# Editing a nanobody against a *Limnohabitans planktonicus* protein

The target is a luciferase domain-containing protein from *Limnohabitans planktonicus*, possibly a single domain of it.

Target sequence: MHKLKQFLPQKIYLPHTMKLSDKGPIKPPPTMPGLLGDLVETIQKWPGVISATHWDLYRPSVADGADFYIGDNEIGHIHFDGEAHVATDAQISQSFIEQGKAQPFRYRADPTYRHWTQVKITNPTHCENTLALFRANYERLTVLARPVTC

Starting nanobody, numbered sequentially along the chain: QVQLQESGGGLVQAGGSLKLSCTASGLTSDNYVLGWFRQIARKKREFVASIGGVSGITNYLDSVKGRFIISRDDAKNTLYLQMNSLKPEDTAVYYCAALVFTYNNTGFGGWDYWGQGTQVTVSS

Predicted structure:
């Protein structure tokens, strides 16, 4: 109910994601297992990235992975089980899906997630695809945070 | 220190083509985005196209999609803008620009580095 109510007073245009402070306590991200460890550490080193504990949807005091943000905008999150969910726009989503490097997010019937993508990470190629997907979205969100002013 | 230098501007008839170049020096990492902006007389500077430093993802102003192609040559540290099917409305000073990603990611200011601009004039 919290996520859906946050969308009601706002304009229709997207993306519309939760701020990190609205997800729960902001805590350092957990250590991630195996192949996920190097991937997460790489993303955490990008300039301006804020990373924190990603909380379980149904058990909000239980850690379920790592979140990644630029300001108030979510880049994506990676779960302990290797599910990566990326808050992509239409262009990045279409590009990576057409290349076979990501899949449409399973809940994109919800307008909030219409252009979100997902990768199930089980091997190094999936790590490479996830890193590229996160990097594309990170670059997009970083540009959006720096509007042209004259 | 980052320096950007445009070249390739000039006079062209409507329907014609030009290719702009921008040599970039002093970019010491791949934590940046490169782009082209233009300033039409009596208007504010507007975004034209960008290319991600690592991702290579391109973005375009809607009115130039399908006509303009941004690209880069990593070996030469050169950014390009291929401008096809030019219209009089494309007449502007074109600027190369770089946005460098920093650890203090605020929303203040525009892009960090700018070239001096190159004039493109499209006659009818």
């Amino acid at each position: 109910m919290h996520k859906l109510k946050q969308f009601l007073p706002q304009k229709i245009y997207l993306p519309h994601t939760m701020k990190l402070s609205d997800k729960g306590p902001i805590k350092p991200p957990p250590t991630m297992p195996g192949l996920l460890g190097d991937l997460v550490e790489t993303i955490q080193k990008w300039p301006g990235v804020i990373s924190a504990t990603h909380w379980d949807l149904y058990r909000p005091s239980v850690a379920d992975g790592a979140d990644f943000y630029i300001g108030d905008n979510e880049i994506g999150h990676i779960h302990f089980d290797g599910e990566a969910h990326v808050a992509t726009d239409a262009q990045i989503s279409q590009s990576f899906i057409e290349q076979g490097k990501a899949q449409p997010f399973r809940y994109r019937a919800d307008p909030t997630y219409r252009h979100w993508t997902q990768v199930k990470i089980t091997n190094p190629t999936h790590c490479e695809n996830t890193l590229a997907l996160f990097r594309a979205n990170y670059e997009r969100l970083t540009v959006l945070a720096r509007p042209v002013t004259c | 220190q980052v320096q950007l230098q445009e070249s390739g501007g000039g006079l062209v008839q409507a329907g014609g083509s030009l290719k702009l170049s921008c040599t970039a020096s002093g970019l010491t990492s791949d934590n940046y985005v490169l782009g082209w902006f233009r300033q039409i007389a009596r208007k504010k500077r507007e975004f034209v196209a960008s290319i991600g430093g690592v991702s290579g993802i391109t973005n375009y102003l809607d009115s130039v999609k399908g006509r303009f192609i941004i690209s880069r040559d990593d070996a030469k540290n050169t950014l390009y803008l291929q401008m096809n099917s030019l219209k009089p409305e494309d007449t502007a000073v074109y600027y190369c620009a770089a946005l460098v990603f920093t650890y203090n990611n605020t929303g203040f200011g525009g892009w960090d580095y700018w070239g001096q601009g190159t004039q493109v004039t499209v006659s009818s």

All structures and outcomes here are computed predictions, and none has been measured in a laboratory.

## I57F + N105L

The variant I57F + N105L ranks better than the starting design and becomes the baseline. In CDR2, I57 only grazes the target, whereas F57 rests against target Q91, I92, S95, F96 and A136. In CDR3, the loosely placed N105 gives way to a leucine that nestles among target P47, G48, I70, Y138 and T142. Both edits plausibly bury more nonpolar surface, though their contributions cannot be separated.

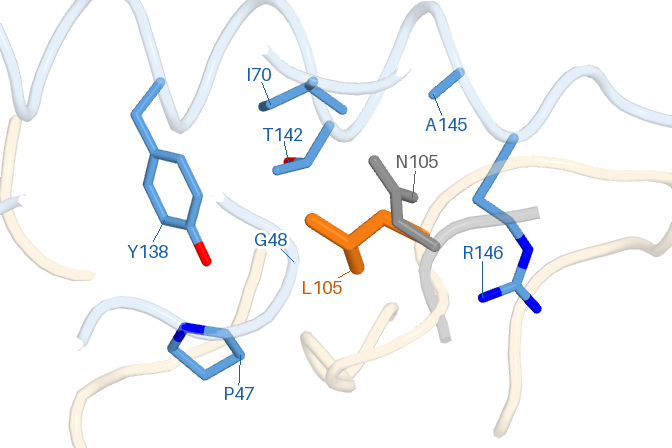
N105L near target P47, G48, I70, Y138 and T142, with the old side chain gray, the new one orange and target residues blue. The close-ups each come from a single predicted structure, whose polar contacts are dashed; the text follows the consensus of the predictions, so the two can differ.

## F108P + G109P

With F108P + G109P the ranking is about the same, and the baseline stays. Binder position 108 gains a faint touch on target R146, while position 109 loses its faint touches on target R146 and P147. Neither residue contributes much contact beforehand, which may explain why two rigid prolines are tolerated.

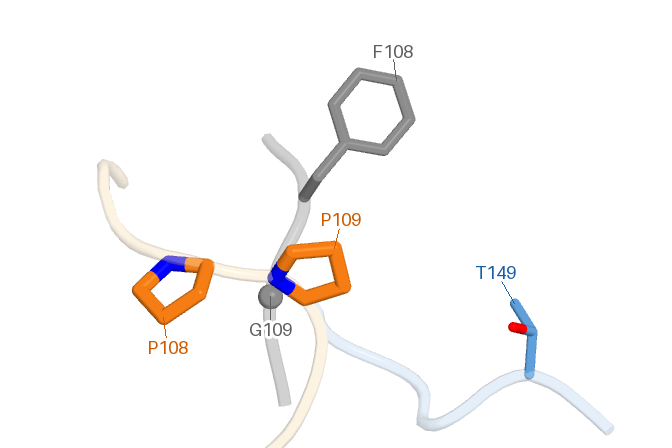
G109P and F108P, shown with target T149.

## F101I + T102S

F101I + T102S ranks worse. The ring of F101 spans target P47, Y138, E139 and T142, but the smaller isoleucine reaches only Y138 and T142. S102 leans on target P47 and lacks the hydrogen bond that joined the backbones of binder T102 and target G48. Either loss could account for the decline.

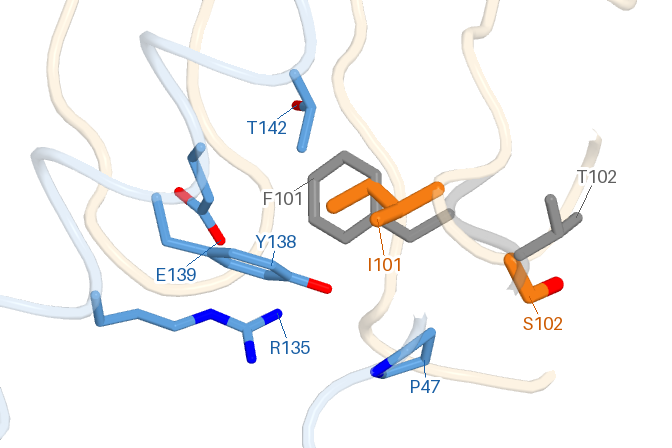
F101I and T102S beside target P47, Y138, E139 and T142.

## L99W + Y103T

Combining L99W + Y103T gives a far worse rank. In the baseline's CDR3, L99 fits against target T142, V143 and R146, and Y103 lies on target P47. The variant cannot be placed reliably, so its contacts are unknown. Tryptophan may be too bulky for the leucine's space, and threonine may cover the target proline less well than a ring does.

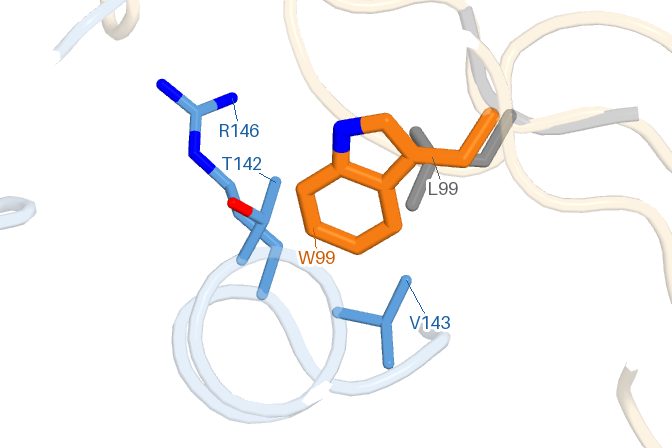
L99W with target T142, V143 and R146.

## F57I + T102G

F57I + T102G also ranks far worse than the baseline. Restoring isoleucine leaves only glancing contact with target Q91, I92, S95 and A136. G102 loses the backbone bond to target G48, and neighbouring binder Y103 no longer rests on target P47. The result fits a need for the ring at position 57, but glycine may also loosen CDR3.

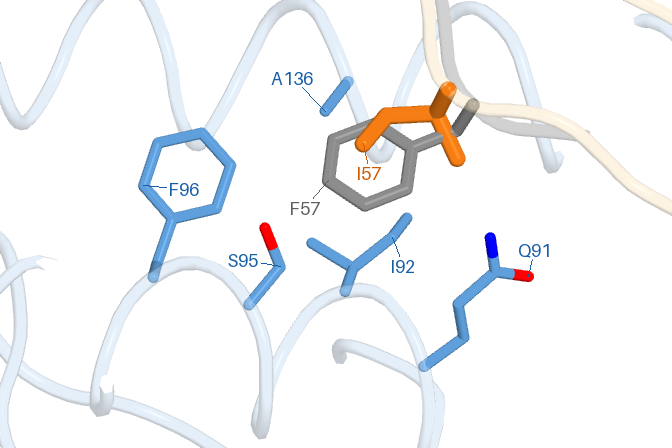
F57I among target Q91, I92, S95, F96 and A136.

## G53L + L105S

The rank is far worse for G53L + L105S. Position 53 in CDR2 merely brushes target E139 with either residue. S105, however, gives up all of the leucine's contacts with target P47, G48, I70, Y138 and T142, and binder Y103 loses its hold on P47. Replacing a hydrophobic anchor with a small polar group is the likelier cause.

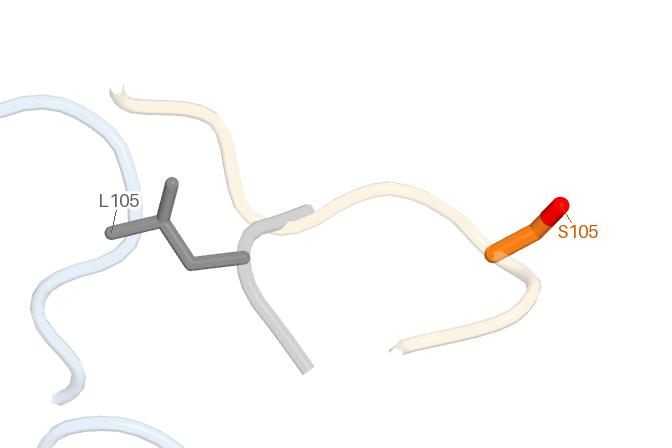
L105S, with the old binder laid onto the new pose and no target residue close enough to draw.

## G52N + L99I + G109A

The triple variant G52N + L99I + G109A ranks far worse. In the baseline, G52 skims target E139, G109 skims target R146 and P147, and L99 sits against target T142, V143 and R146. No dependable pose emerges afterwards, so contacts cannot identify the cause. The glycine sites may lack room, or isoleucine's branch near the backbone may fit poorly.

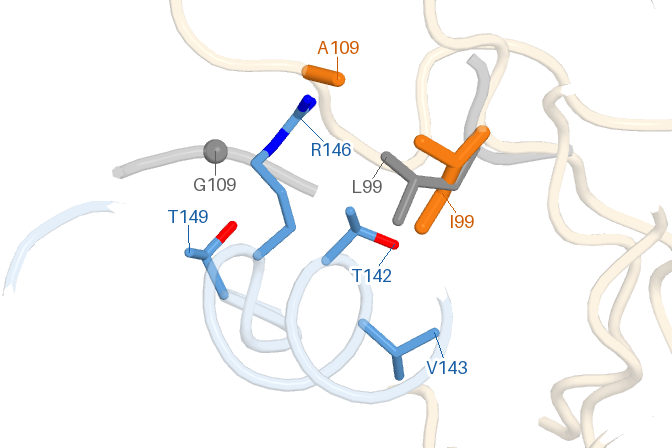
L99I and G109A, laid onto the earlier design's pose, with target T142, V143, R146 and T149.

## D30Y + F101Q

D30Y + F101Q comes out far worse in rank. In CDR1, Y30 loses the backbone hydrogen bond that D30 made to target R135. Q101 trades broad aromatic contact for hydrogen bonds to target R135 and Y138. Binder N31 also slips off target P47, and binder T102 loses its bond to target G48. The new polar bonds apparently do not repay these losses.

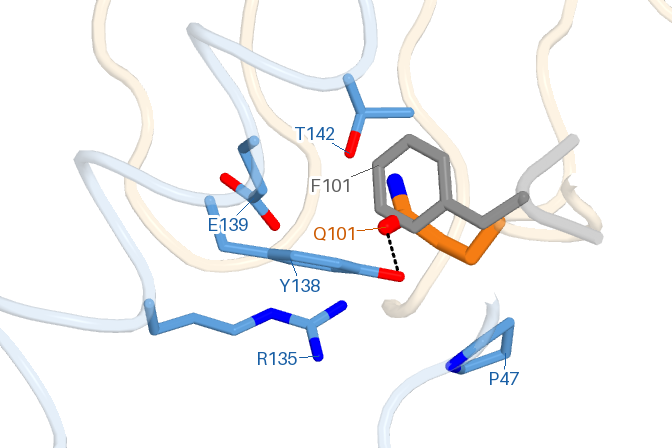
F101Q with target P47, R135, Y138, E139 and T142.

## V33F + D112S

Against the baseline, V33F + D112S ranks far worse. Before the edits, V33 in CDR1 touches target V143 closely, and D112 in CDR3 forms a salt bridge with target R146. The variant has no trustworthy placement. Serine cannot supply the negative charge, and phenylalanine may crowd the target helix.

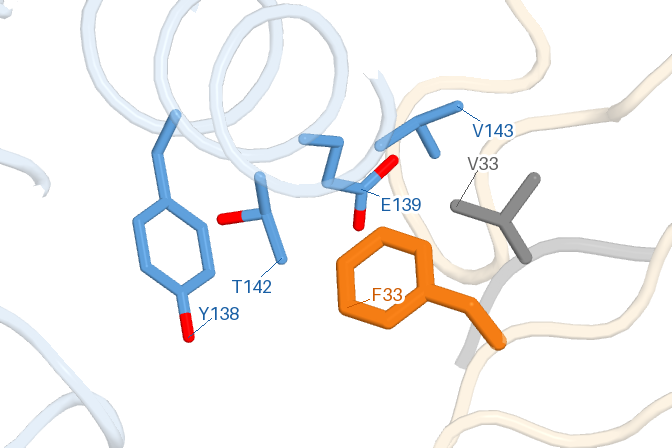
V33F near target Y138, E139, T142 and V143.

## G53P + S55A

A far worse ranking follows G53P + S55A. In the baseline, G53 lightly meets target E139, while S55 sits on target A136 and hydrogen-bonds to E139 through both backbone and side chain. The variant's pose is uncertain. Alanine removes a hydroxyl well suited to a carboxylate, and proline may distort the CDR2 turn that presents it.

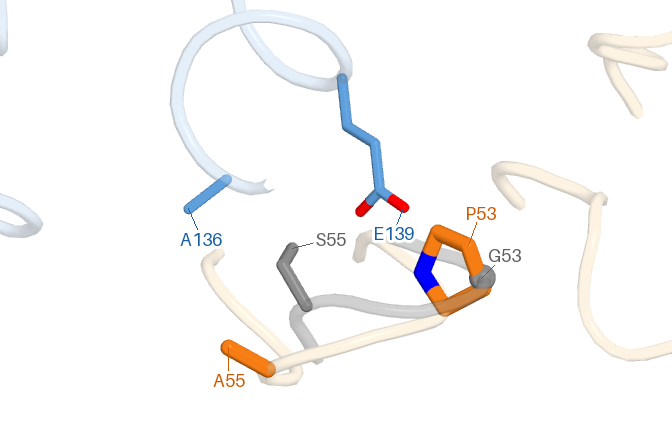
S55A and G53P beside target A136 and E139.

## F101I + Y103D + G109P

F101I + Y103D + G109P ranks better, and all three edits join the baseline. I101 keeps only target Y138 and T142 of the phenylalanine's partners. D103 exchanges the tyrosine's contact with target P47 for a hydrogen bond to the backbone of target G48. P109 settles against target P147, which glycine only skimmed.

Contacts change elsewhere too. Binder L105 leaves target G48 and gains A145 and R146, and the backbone of binder F108 bonds to target R146. Binder D30 and T102 lose their backbone bonds to target R135 and G48, respectively.

F101I appears earlier in a worse variant and G109P in a neutral one. The gain may therefore come from Y103D, or from the combination reseating CDR3.

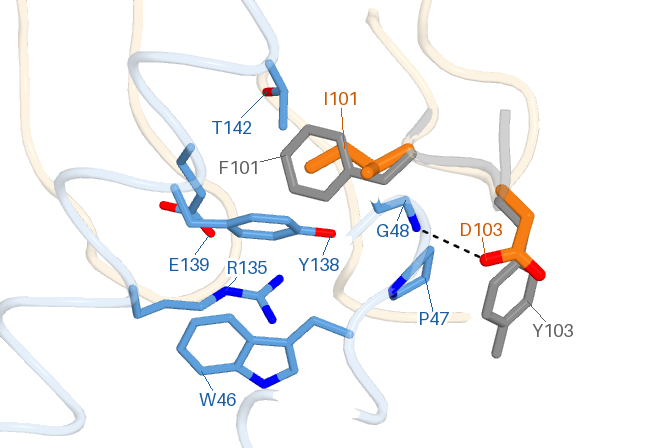
F101I and Y103D with target P47, G48, Y138 and T142.

## V54M + T102Y

V54M + T102Y ranks worse than the new baseline. M54 keeps the valine's contact with target R135 and its backbone bond to target E139, and Y102 stays as marginal to target P47 and G48 as threonine was. These contacts do not explain the drop. The cost may be indirect: binder L105 loses target A145 and R146, although binder D30 regains its bond to R135.

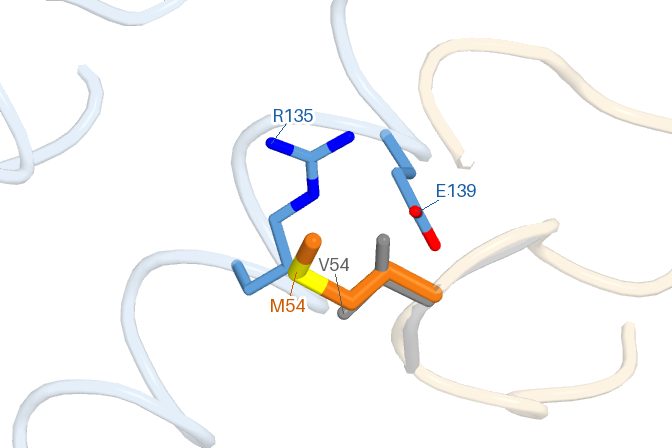
V54M next to target R135 and E139.

## L99S + L105I + D112N

With L99S + L105I + D112N, the design ranks far worse. The leucines had together covered target I70, T142, V143, A145 and R146, but their replacements make only slight contact. Neutral N112 loses the salt bridge to R146. The nanobody shifts and picks up other contacts, including binder F108 on target N73. Meanwhile binder F37 leaves target V148, and binder D103 and F108 lose their hydrogen bonds. Weakening several anchors at once probably unseats the loop.

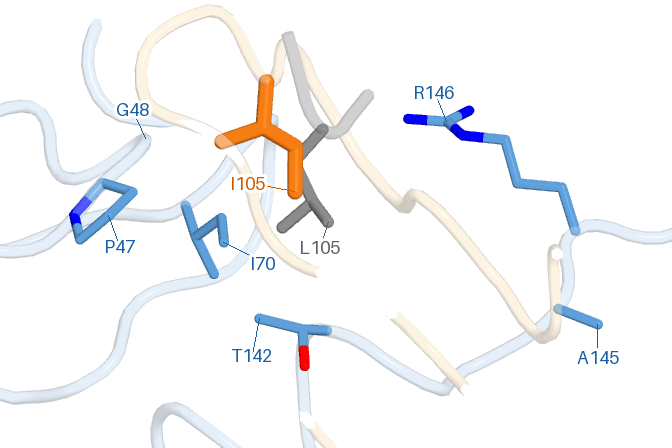
L105I with target G48, I70, T142, A145 and R146.

## F57M + T58H + I101K

The variant F57M + T58H + I101K ranks far worse. In the baseline, F57 covers target Q91, I92, S95 and A136, the T58 backbone bonds to target Q91, and I101 lies against target Y138 and T142. No reliable complex is predicted after the edits. Losing a flat ring and putting a charge into a nonpolar contact are both plausible penalties.

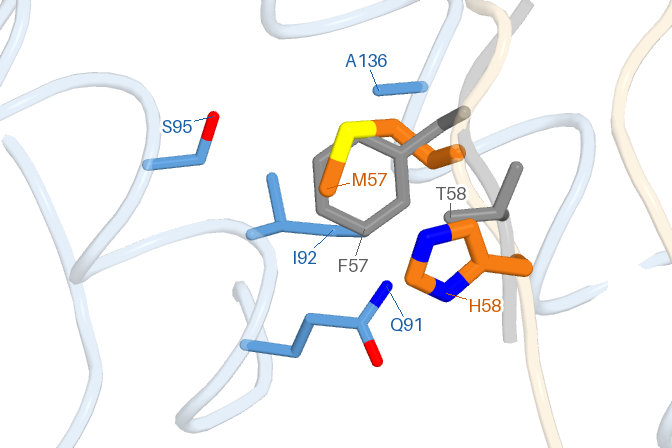
F57M and T58H near target Q91, I92, S95 and A136.

## L105Y + G110S

L105Y + G110S yields a far worse rank. Y105 keeps target I70 and T142 and bonds to the T142 backbone, but gives up A145 and R146. S110 loses the glycine's backbone bonds to target R146 and P147. Binder F108 and D112 also lose their links to R146, and binder W111 leaves target V148. Serine may disfavor a backbone shape open to glycine, or the larger tyrosine may displace the loop.

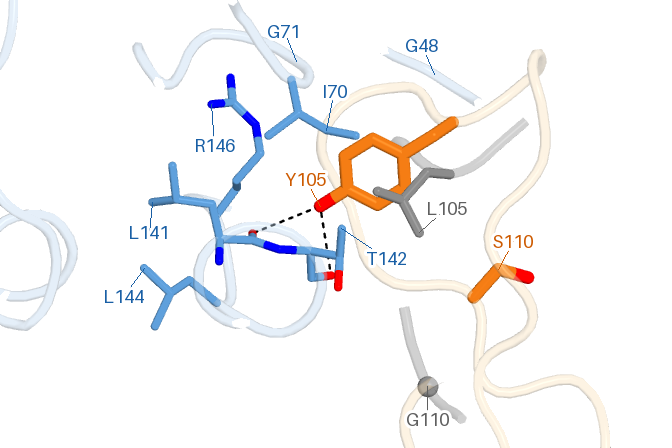
L105Y and G110S with target G48, I70, T142 and R146.

## I57F + F101I + Y103D + N105L + G109P

The best design carries these five edits and ranks far better than the start, with a confidently predicted interface.

Final sequence: QVQLQESGGGLVQAGGSLKLSCTASGLTSDNYVLGWFRQIARKKREFVASIGGVSGFTNYLDSVKGRFIISRDDAKNTLYLQMNSLKPEDTAVYYCAALVITDNLTGFPGWDYWGQGTQVTVSS

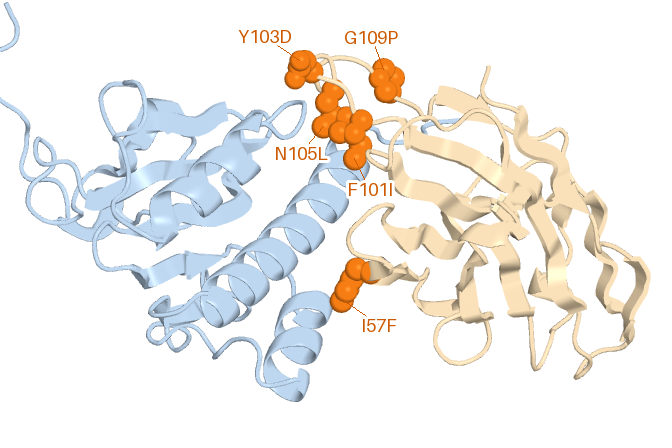
The final complex, with the target pale blue, the binder pale orange and side chains that differ from the start as orange spheres.

## What the target wants from a binder

The predictions favor hydrophobic side chains of fitting size along the target helix from R135 to A145. On the binder, that means an aromatic ring at 57, which also reaches target Q91, I92 and S95, together with valine at 33, leucines at 99 and 105, and a nonpolar residue at 101. Isoleucine serves there in the company of D103 and P109.

They also favor specific polar partners: binder S55 for target E139, binder D112 for target R146, and binder D103 for the backbone of target G48. Binder P109 and G110 hold CDR3 against target R146 and P147, while binder F37, W111 and W114 surround target V148.

Because every variant combines edits, these preferences are inferences. The predictions disfavor variants that make the hydrophobic anchors polar, enlarge binder positions 33, 99 or 105, remove the S55 hydroxyl or D112 charge, or replace binder glycines 52, 53 or 110.